# Substitutions in a minibinder against a DUF1905 protein

The target is a DUF1905 domain-containing protein from Actinomycetes.

Target sequence: MSSQEFEFTAEVWQAPAGTWHFVALPEPVADEIADRHPRSGPGFGAVPVTVTVGGTTWSTSLFPDKARGTYVLPMKKPVLRAEGLEAGDRAGVRLRTGR

Starting binder sequence: DREIRRIKRLIKDAFEAFMDSVDEILDIKDEKARERAMRALQRRMRRKVRVIRRLIRKNARKVSRELIAEFNFVENMMNDVFDDFKEAVRRANQ

Backbone model:
């Protein structure tokens, strides 16, 4: 399974009670990922990724958000702190599928 | 207030465990082992969700609309993954 790399900007947003932060992938990026990672395939809808935001790189999974029609990327607090990001900011995201 | 903090902590811990577990399961190479791990995760998450829902109902007068919405968000995301898992297993058995 070959990896793909994407680069986009997206707004950081919080879950309703503020516990977690996420970015939602832009629709074109999500569509390209979905074409190569069908939800009925080995990932069961989740897609393993390596992510870089600013100077921070980490591994996680994209999770489907059917209500939004896209994937969401969890943004952990240490990453937000290291990059000076908070809800409402736009983040530059570089993302590689597979790991 | 103490019970509300507990509910929020339980939701946080359940969802973090879910995300971490899915991430680990996706690294399992053997298809049958991966399926078994996902089934076990689903059973554990169902139990955690039932406990959290019971506590929300017990404390309904105190639980904010935002906390209920966050729990629903977490549950929906888990269900999206588990629904796709069920479909993947169904297709593999055709």
């Amino acid at each position: 399974m070959s990896s793909q790399e994407f680069e986009f900007t997206a707004e950081v947003w919080q879950a309703p009670a503020g516990t977690w932060h996420f970015v939602a992938l832009p629709e074109p990026v999500a569509d390209e990922i979905a074409d190569r990672h069908p939800r009925s395939g080995p990932g069961f809808g989740a897609v393993p990724v390596t992510v870089t935001v600013g100077g921070t790189t980490w591994s996680t999974s994209l999770f489907p958000d059917k209500a939004r029609g896209t994937y969401v990327l969890p943004m952990k607090k240490p990453v937000l702190r290291a990059e000076g990001l908070e809800a409402g900011d736009r983040a530059g995201v570089r993302l590689r599928t597979g790991r | 207030d103490r019970e509300i903090r507990r509910i929020k902590r339980l939701i946080k811990d359940a969802f973090e465990a879910f995300m971490d577990s899915v991430d680990e399961i996706l690294d399992i190479k053997d298809e049958k082992a991966r399926e078994r791990a996902m089934r076990a995760l689903q059973r554990r998450m169902r139990r955690k969700v039932r406990v959290i829902r019971r506590l929300i109902r017990k404390n309904a007068r105190k639980v904010s609309r935002e906390l209920i919405a966050e729990f629903n968000f977490v549950e929906n995301m888990m269900n999206d993954v588990f629904d796709d898992f069920k479909e993947a297993v169904r297709r593999a058995n055709q």

All structures are computed, and every effect on binding is a prediction that has not been checked by experiment.

## F73H

F73H, in binder helix 3, is expected to reduce affinity relative to the starting design, which serves as the reference. F73 rests against the target's W13 and F22, whereas histidine leaves these rings and hydrogen-bonds to target D65. The polar bond probably cannot make up for the lost aromatic packing, and F73 stays.

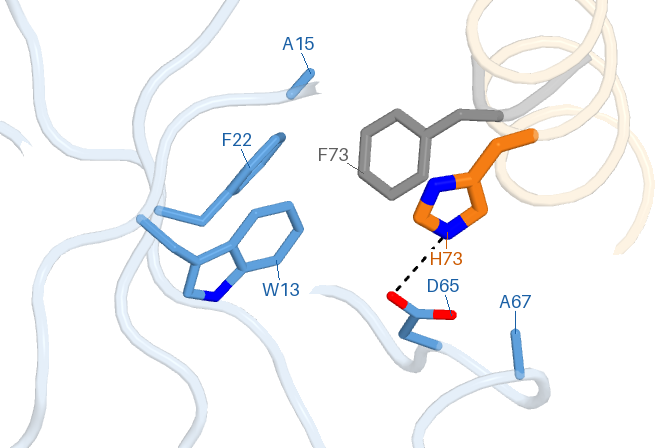
F73H near target W13, F22 and D65, with the old side chain in gray, the new one in orange and target residues in blue. Each close-up shows one of several predicted models, with close polar atoms joined by dashes; only those that persist from model to model count as bonds in the text.

## L26N

In helix 1, L26N is expected to enhance affinity. Leucine touches the target's G43, A46 and P48. Asparagine stays against G43 and P48 and adds a hydrogen bond to the A46 backbone, suggesting that an amide suits this exposed main chain better than a hydrocarbon does. This mutant becomes the reference.

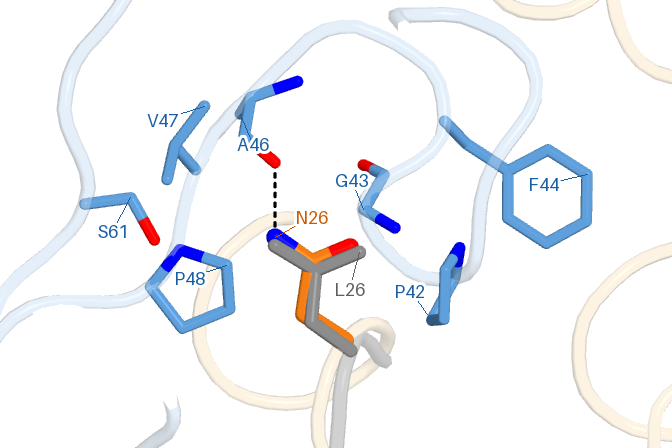
L26N beside target G43, A46, P48 and S61.

## E70H

The helix 3 substitution E70H is expected to reduce affinity and is set aside. Glutamate hydrogen-bonds to the backbone of target A17, G18 and T19 and to the T19 side chain. Histidine still meets this loop but bonds only to the backbone of target P16. Its ring seems unable to reproduce the carboxylate's network.

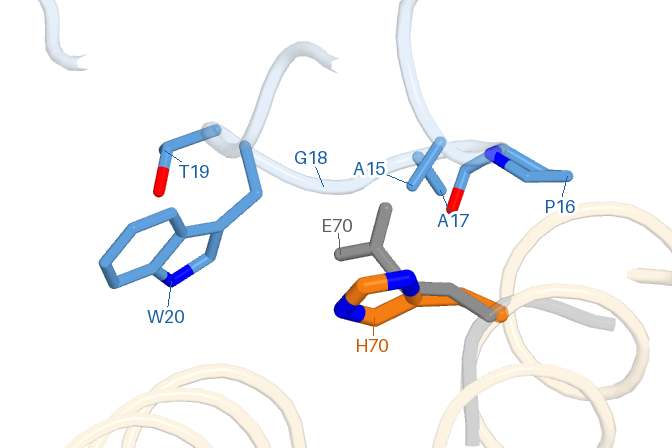
E70H at the target loop from A15 to W20.

## D84L

Affinity is expected to rise with D84L, in helix 3. Aspartate forms salt bridges with target R39 and K66, which leucine gives up for contact with target P64. Charged groups pay a price for shedding water, so a nonpolar contact with proline may be worth more here. The reference now carries L26N and D84L.

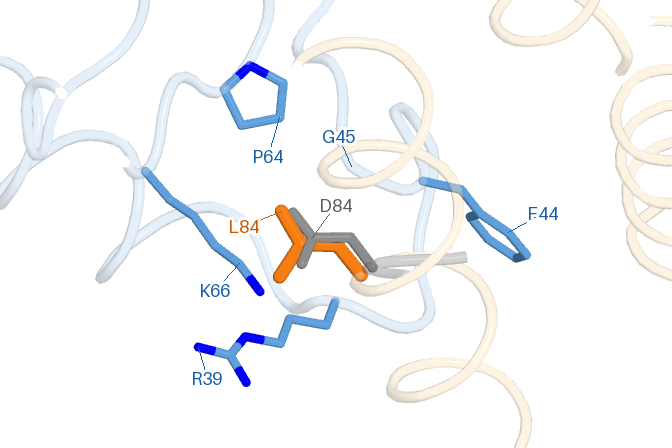
D84L among target R39, P64 and K66.

## R34Q

R34Q, in helix 2, is expected to leave affinity about the same. Arginine and glutamine both lie against target F44, so that contact apparently needs no positive charge. The reference keeps R34.

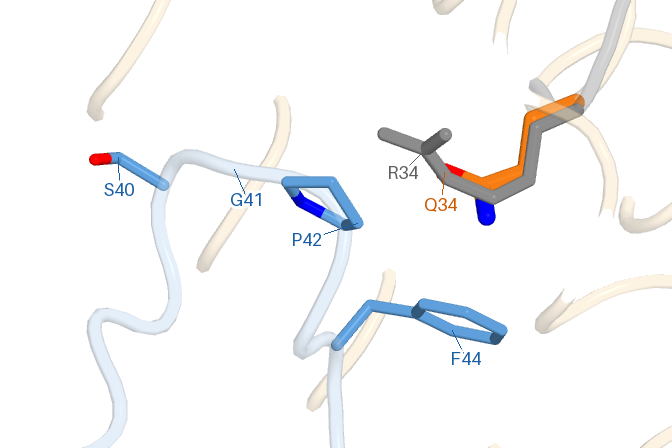
R34Q near target P42 and F44.

## F15Y

Adding a hydroxyl in helix 1 through F15Y is expected to reduce affinity sharply. Either ring contacts target W20 and F22, although binder E70 loses touch with target A15 and P16 in the mutant. The hydroxyl may be hard to accommodate among aromatic rings, but the contacts do not fully explain so large an effect. F15 is retained.

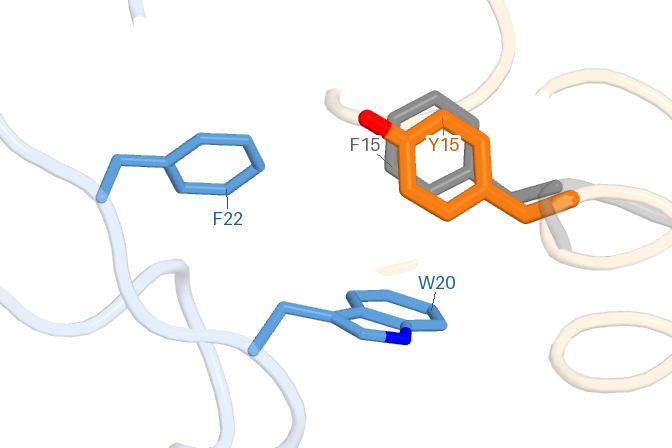
F15Y beside target W20 and F22.

## M19L

A large reduction in affinity is expected from M19L, in helix 1. Both side chains reach target F63, but the mutant loses hydrogen bonds from binder E16 to target W20 and from binder N26 to the target's A46 backbone. Branched leucine may seat the helix differently from flexible methionine, which stays in the reference.

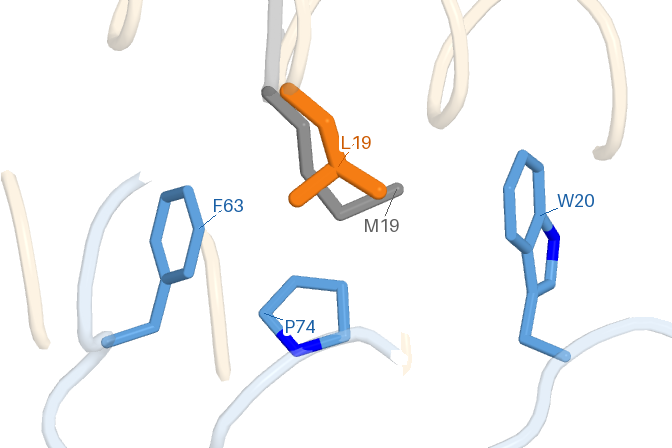
M19L with target W20, F63 and P74.

## E66A

Trimming a helix 3 side chain with E66A has little expected effect on affinity. Alanine touches target A17 just as glutamate does, suggesting that the carboxylate contributes little. The substitution is not carried forward.

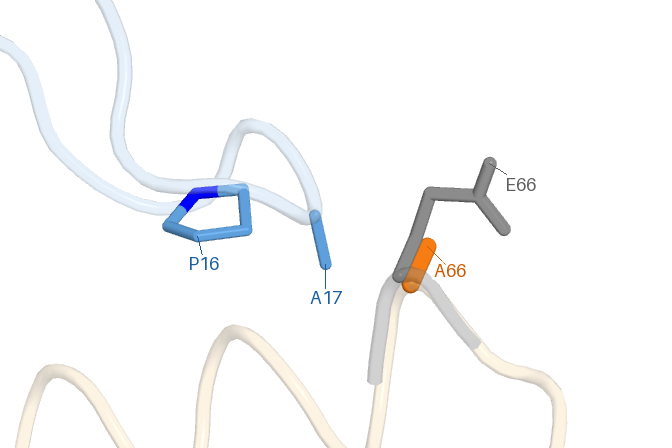
E66A next to target P16 and A17.

## E70Y

E70Y, in helix 3, is expected to reduce affinity. Tyrosine lies along target P16, A17 and G18 but makes none of glutamate's hydrogen bonds to the loop. As with histidine, binder K12 also loses contact with target T19 and W20. Ring packing appears a poor exchange for the polar network, and E70 remains.

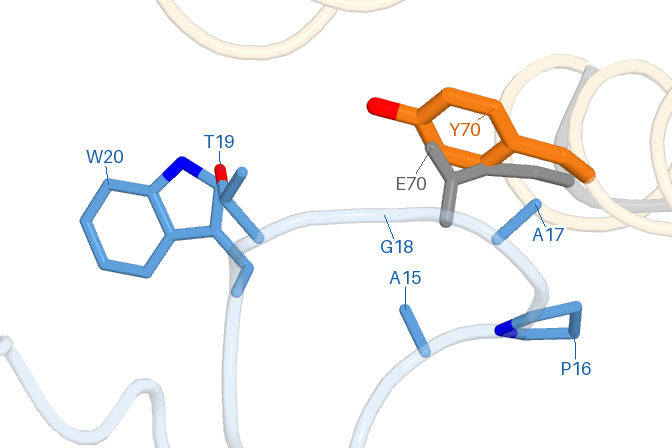
E70Y alongside target residues A15 through W20.

## K12W

The helix 1 mutant K12W is expected to have greatly reduced affinity and is dropped. Tryptophan keeps lysine's contacts with target T19 and W20. However, binder E16 loses its hydrogen bond to W20, and binder E70 its bond to the target's A17 backbone. The bulky indole may disturb how these neighbors meet the loop.

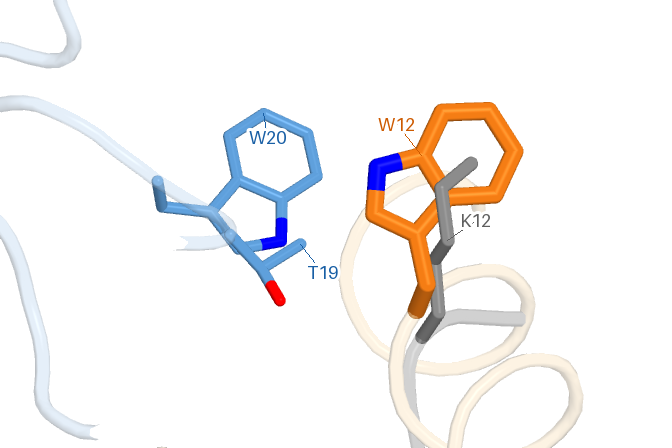
K12W beside target T19 and W20.

## K58R

Predicted affinity is essentially unchanged by K58R, in helix 2. Neither lysine nor arginine makes lasting contact with the target, and the charge is preserved, which probably accounts for the result. The reference is unchanged.

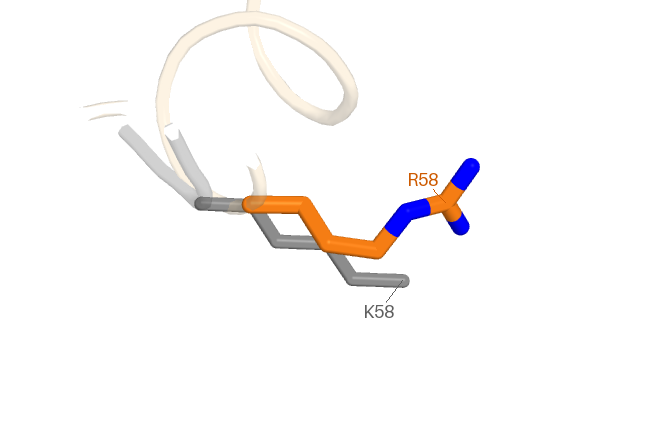
K58R, with no target residue close enough to be drawn.

## I11M

With I11M, in helix 1, affinity is expected to hold steady. Both side chains only graze target W20, so the position seems peripheral to the interface. I11 is kept.

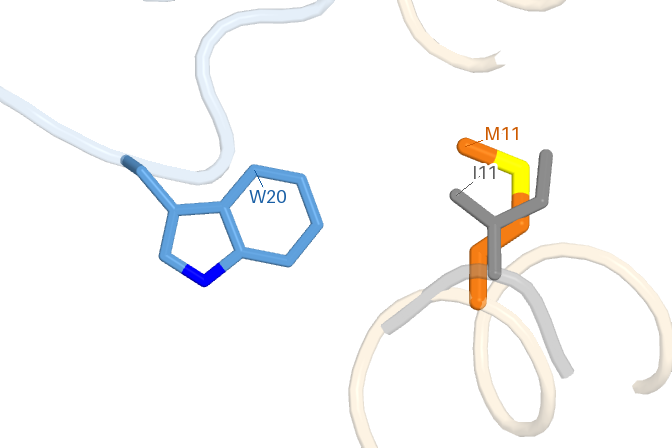
I11M near target W20.

## V22A

V22A, also in helix 1, is expected to make little difference to affinity. Valine sits against target F63, which the smaller alanine hardly reaches. That contact appears dispensable, perhaps because other binder side chains also cover F63. The reference retains valine.

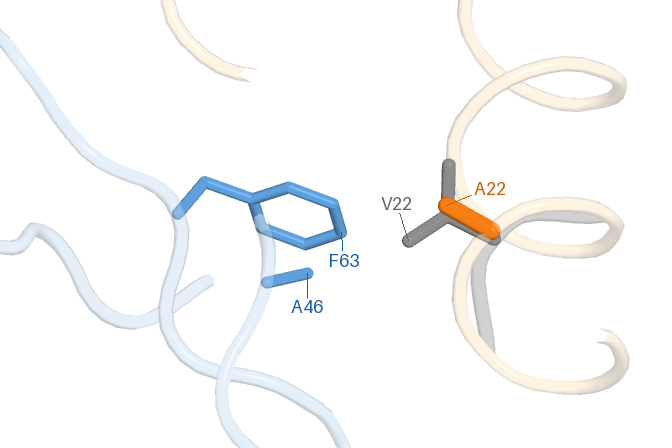
V22A with target A46 and F63.

## M77G

Removing a helix 3 side chain through M77G is expected to reduce affinity severely. Methionine fits against target F22, F63 and V72, while glycine merely skims target F63 and P64. The substitution probably leaves a gap in the hydrophobic interface, and glycine may also destabilize the helix. M77 stays.

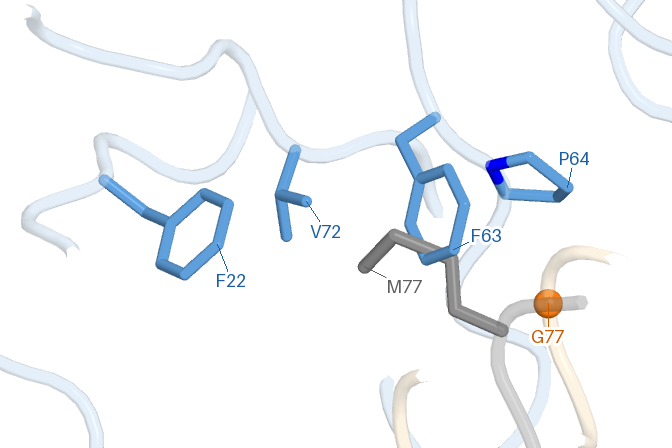
M77G facing target F22, F63, P64 and V72.

## E70D

E70D shortens an acidic side chain in helix 3 and is expected to reduce affinity. Aspartate preserves the hydrogen bond to the target's A17 backbone but loses those to G18 and T19. Charge alone seems insufficient without glutamate's reach, and the mutant is not adopted.

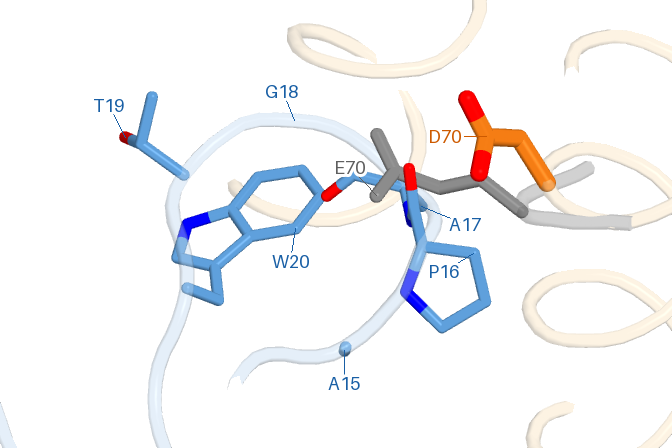
E70D at the target loop containing A17, G18 and T19.

## A88S

No appreciable change in affinity is expected from A88S, in helix 3. Alanine only brushes target S40, whereas serine contacts target S40 and F44 and hydrogen-bonds to the G41 backbone. Meanwhile, binder N26 loses a hydrogen bond it makes to target S61 in the reference, which may offset the gain. A88 remains.

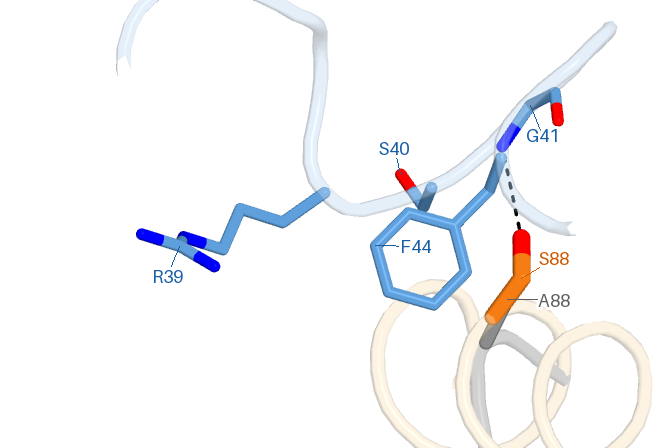
A88S near target S40, G41 and F44.

## D80E

Lengthening a helix 3 side chain with D80E is expected to be neutral for affinity. Both residues touch target P64 and K66 and hydrogen-bond to the K66 backbone. Glutamate avoids aspartate's close approach to the negative charge of target D65, but binder D83 loses its salt bridge to K66. These effects may cancel, and D80 is kept.

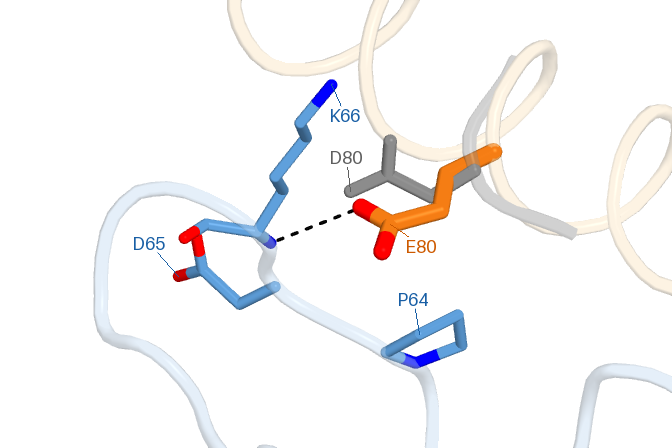
D80E beside target P64, D65 and K66.

## E16D

In helix 1, E16D is expected to enhance affinity. Both acids hydrogen-bond to target W20, so that contact does not explain the difference. Nearby, binder M19 gains contact with target P74 and binder D20 forms a salt bridge with target K76, while binder F15 parts from target F22. The shorter side chain may let the helix settle more favorably. This mutant becomes the reference.

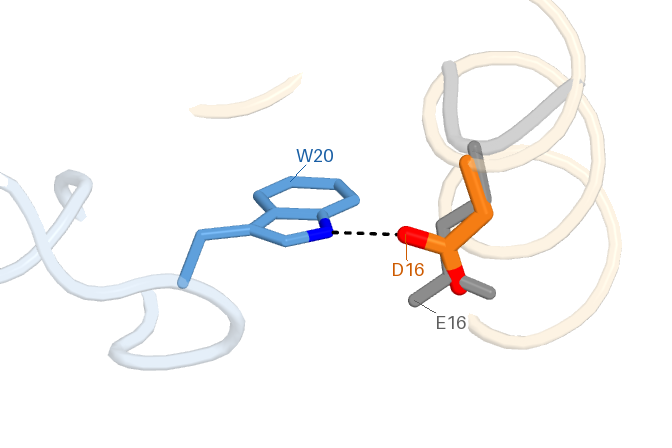
E16D next to target W20.

## L26N, D84L and E16D together

The best design of the series carries L26N, D84L and E16D, which together are expected to enhance affinity greatly over the start. Its interface is predicted with confidence.

Final binder sequence: DREIRRIKRLIKDAFDAFMDSVDEINDIKDEKARERAMRALQRRMRRKVRVIRRLIRKNARKVSRELIAEFNFVENMMNDVFDLFKEAVRRANQ

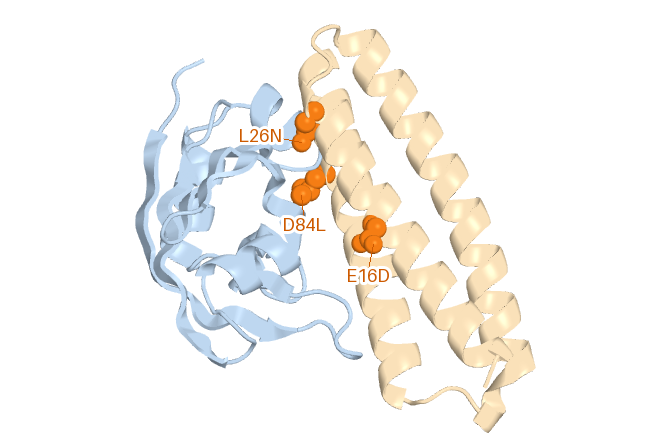
The final complex, with the target in pale blue, the binder in pale orange and the side chains changed by E16D, L26N and D84L as orange spheres.

## What the predictions favor against this target

The predictions favor a binder whose helices 1 and 3 present a hydrophobic center to the target's W13, W20, F22, F63 and V72. This calls for phenylalanine at binder positions 15 and 73 and methionine at 19 and 77. Leucine at 84, against target P64, is preferred to a salt-bridging aspartate.

Around that center, polar side chains appear to need a particular reach. Binder position 70 favors glutamate, which bonds along the target loop from A17 to T19. Position 26 favors asparagine, bonded to the target's A46 backbone, and position 16 favors the shorter aspartate beside target W20.

The substitutions most to avoid are F15Y, M19L, K12W and M77G, so even a conservative change can carry a large predicted cost. Histidine at 73 and a ring or shorter acid at 70 are also disfavored. Binder positions 11, 22, 34, 58, 66, 80 and 88 each tolerate the substitution tried, with no clear gain in predicted affinity.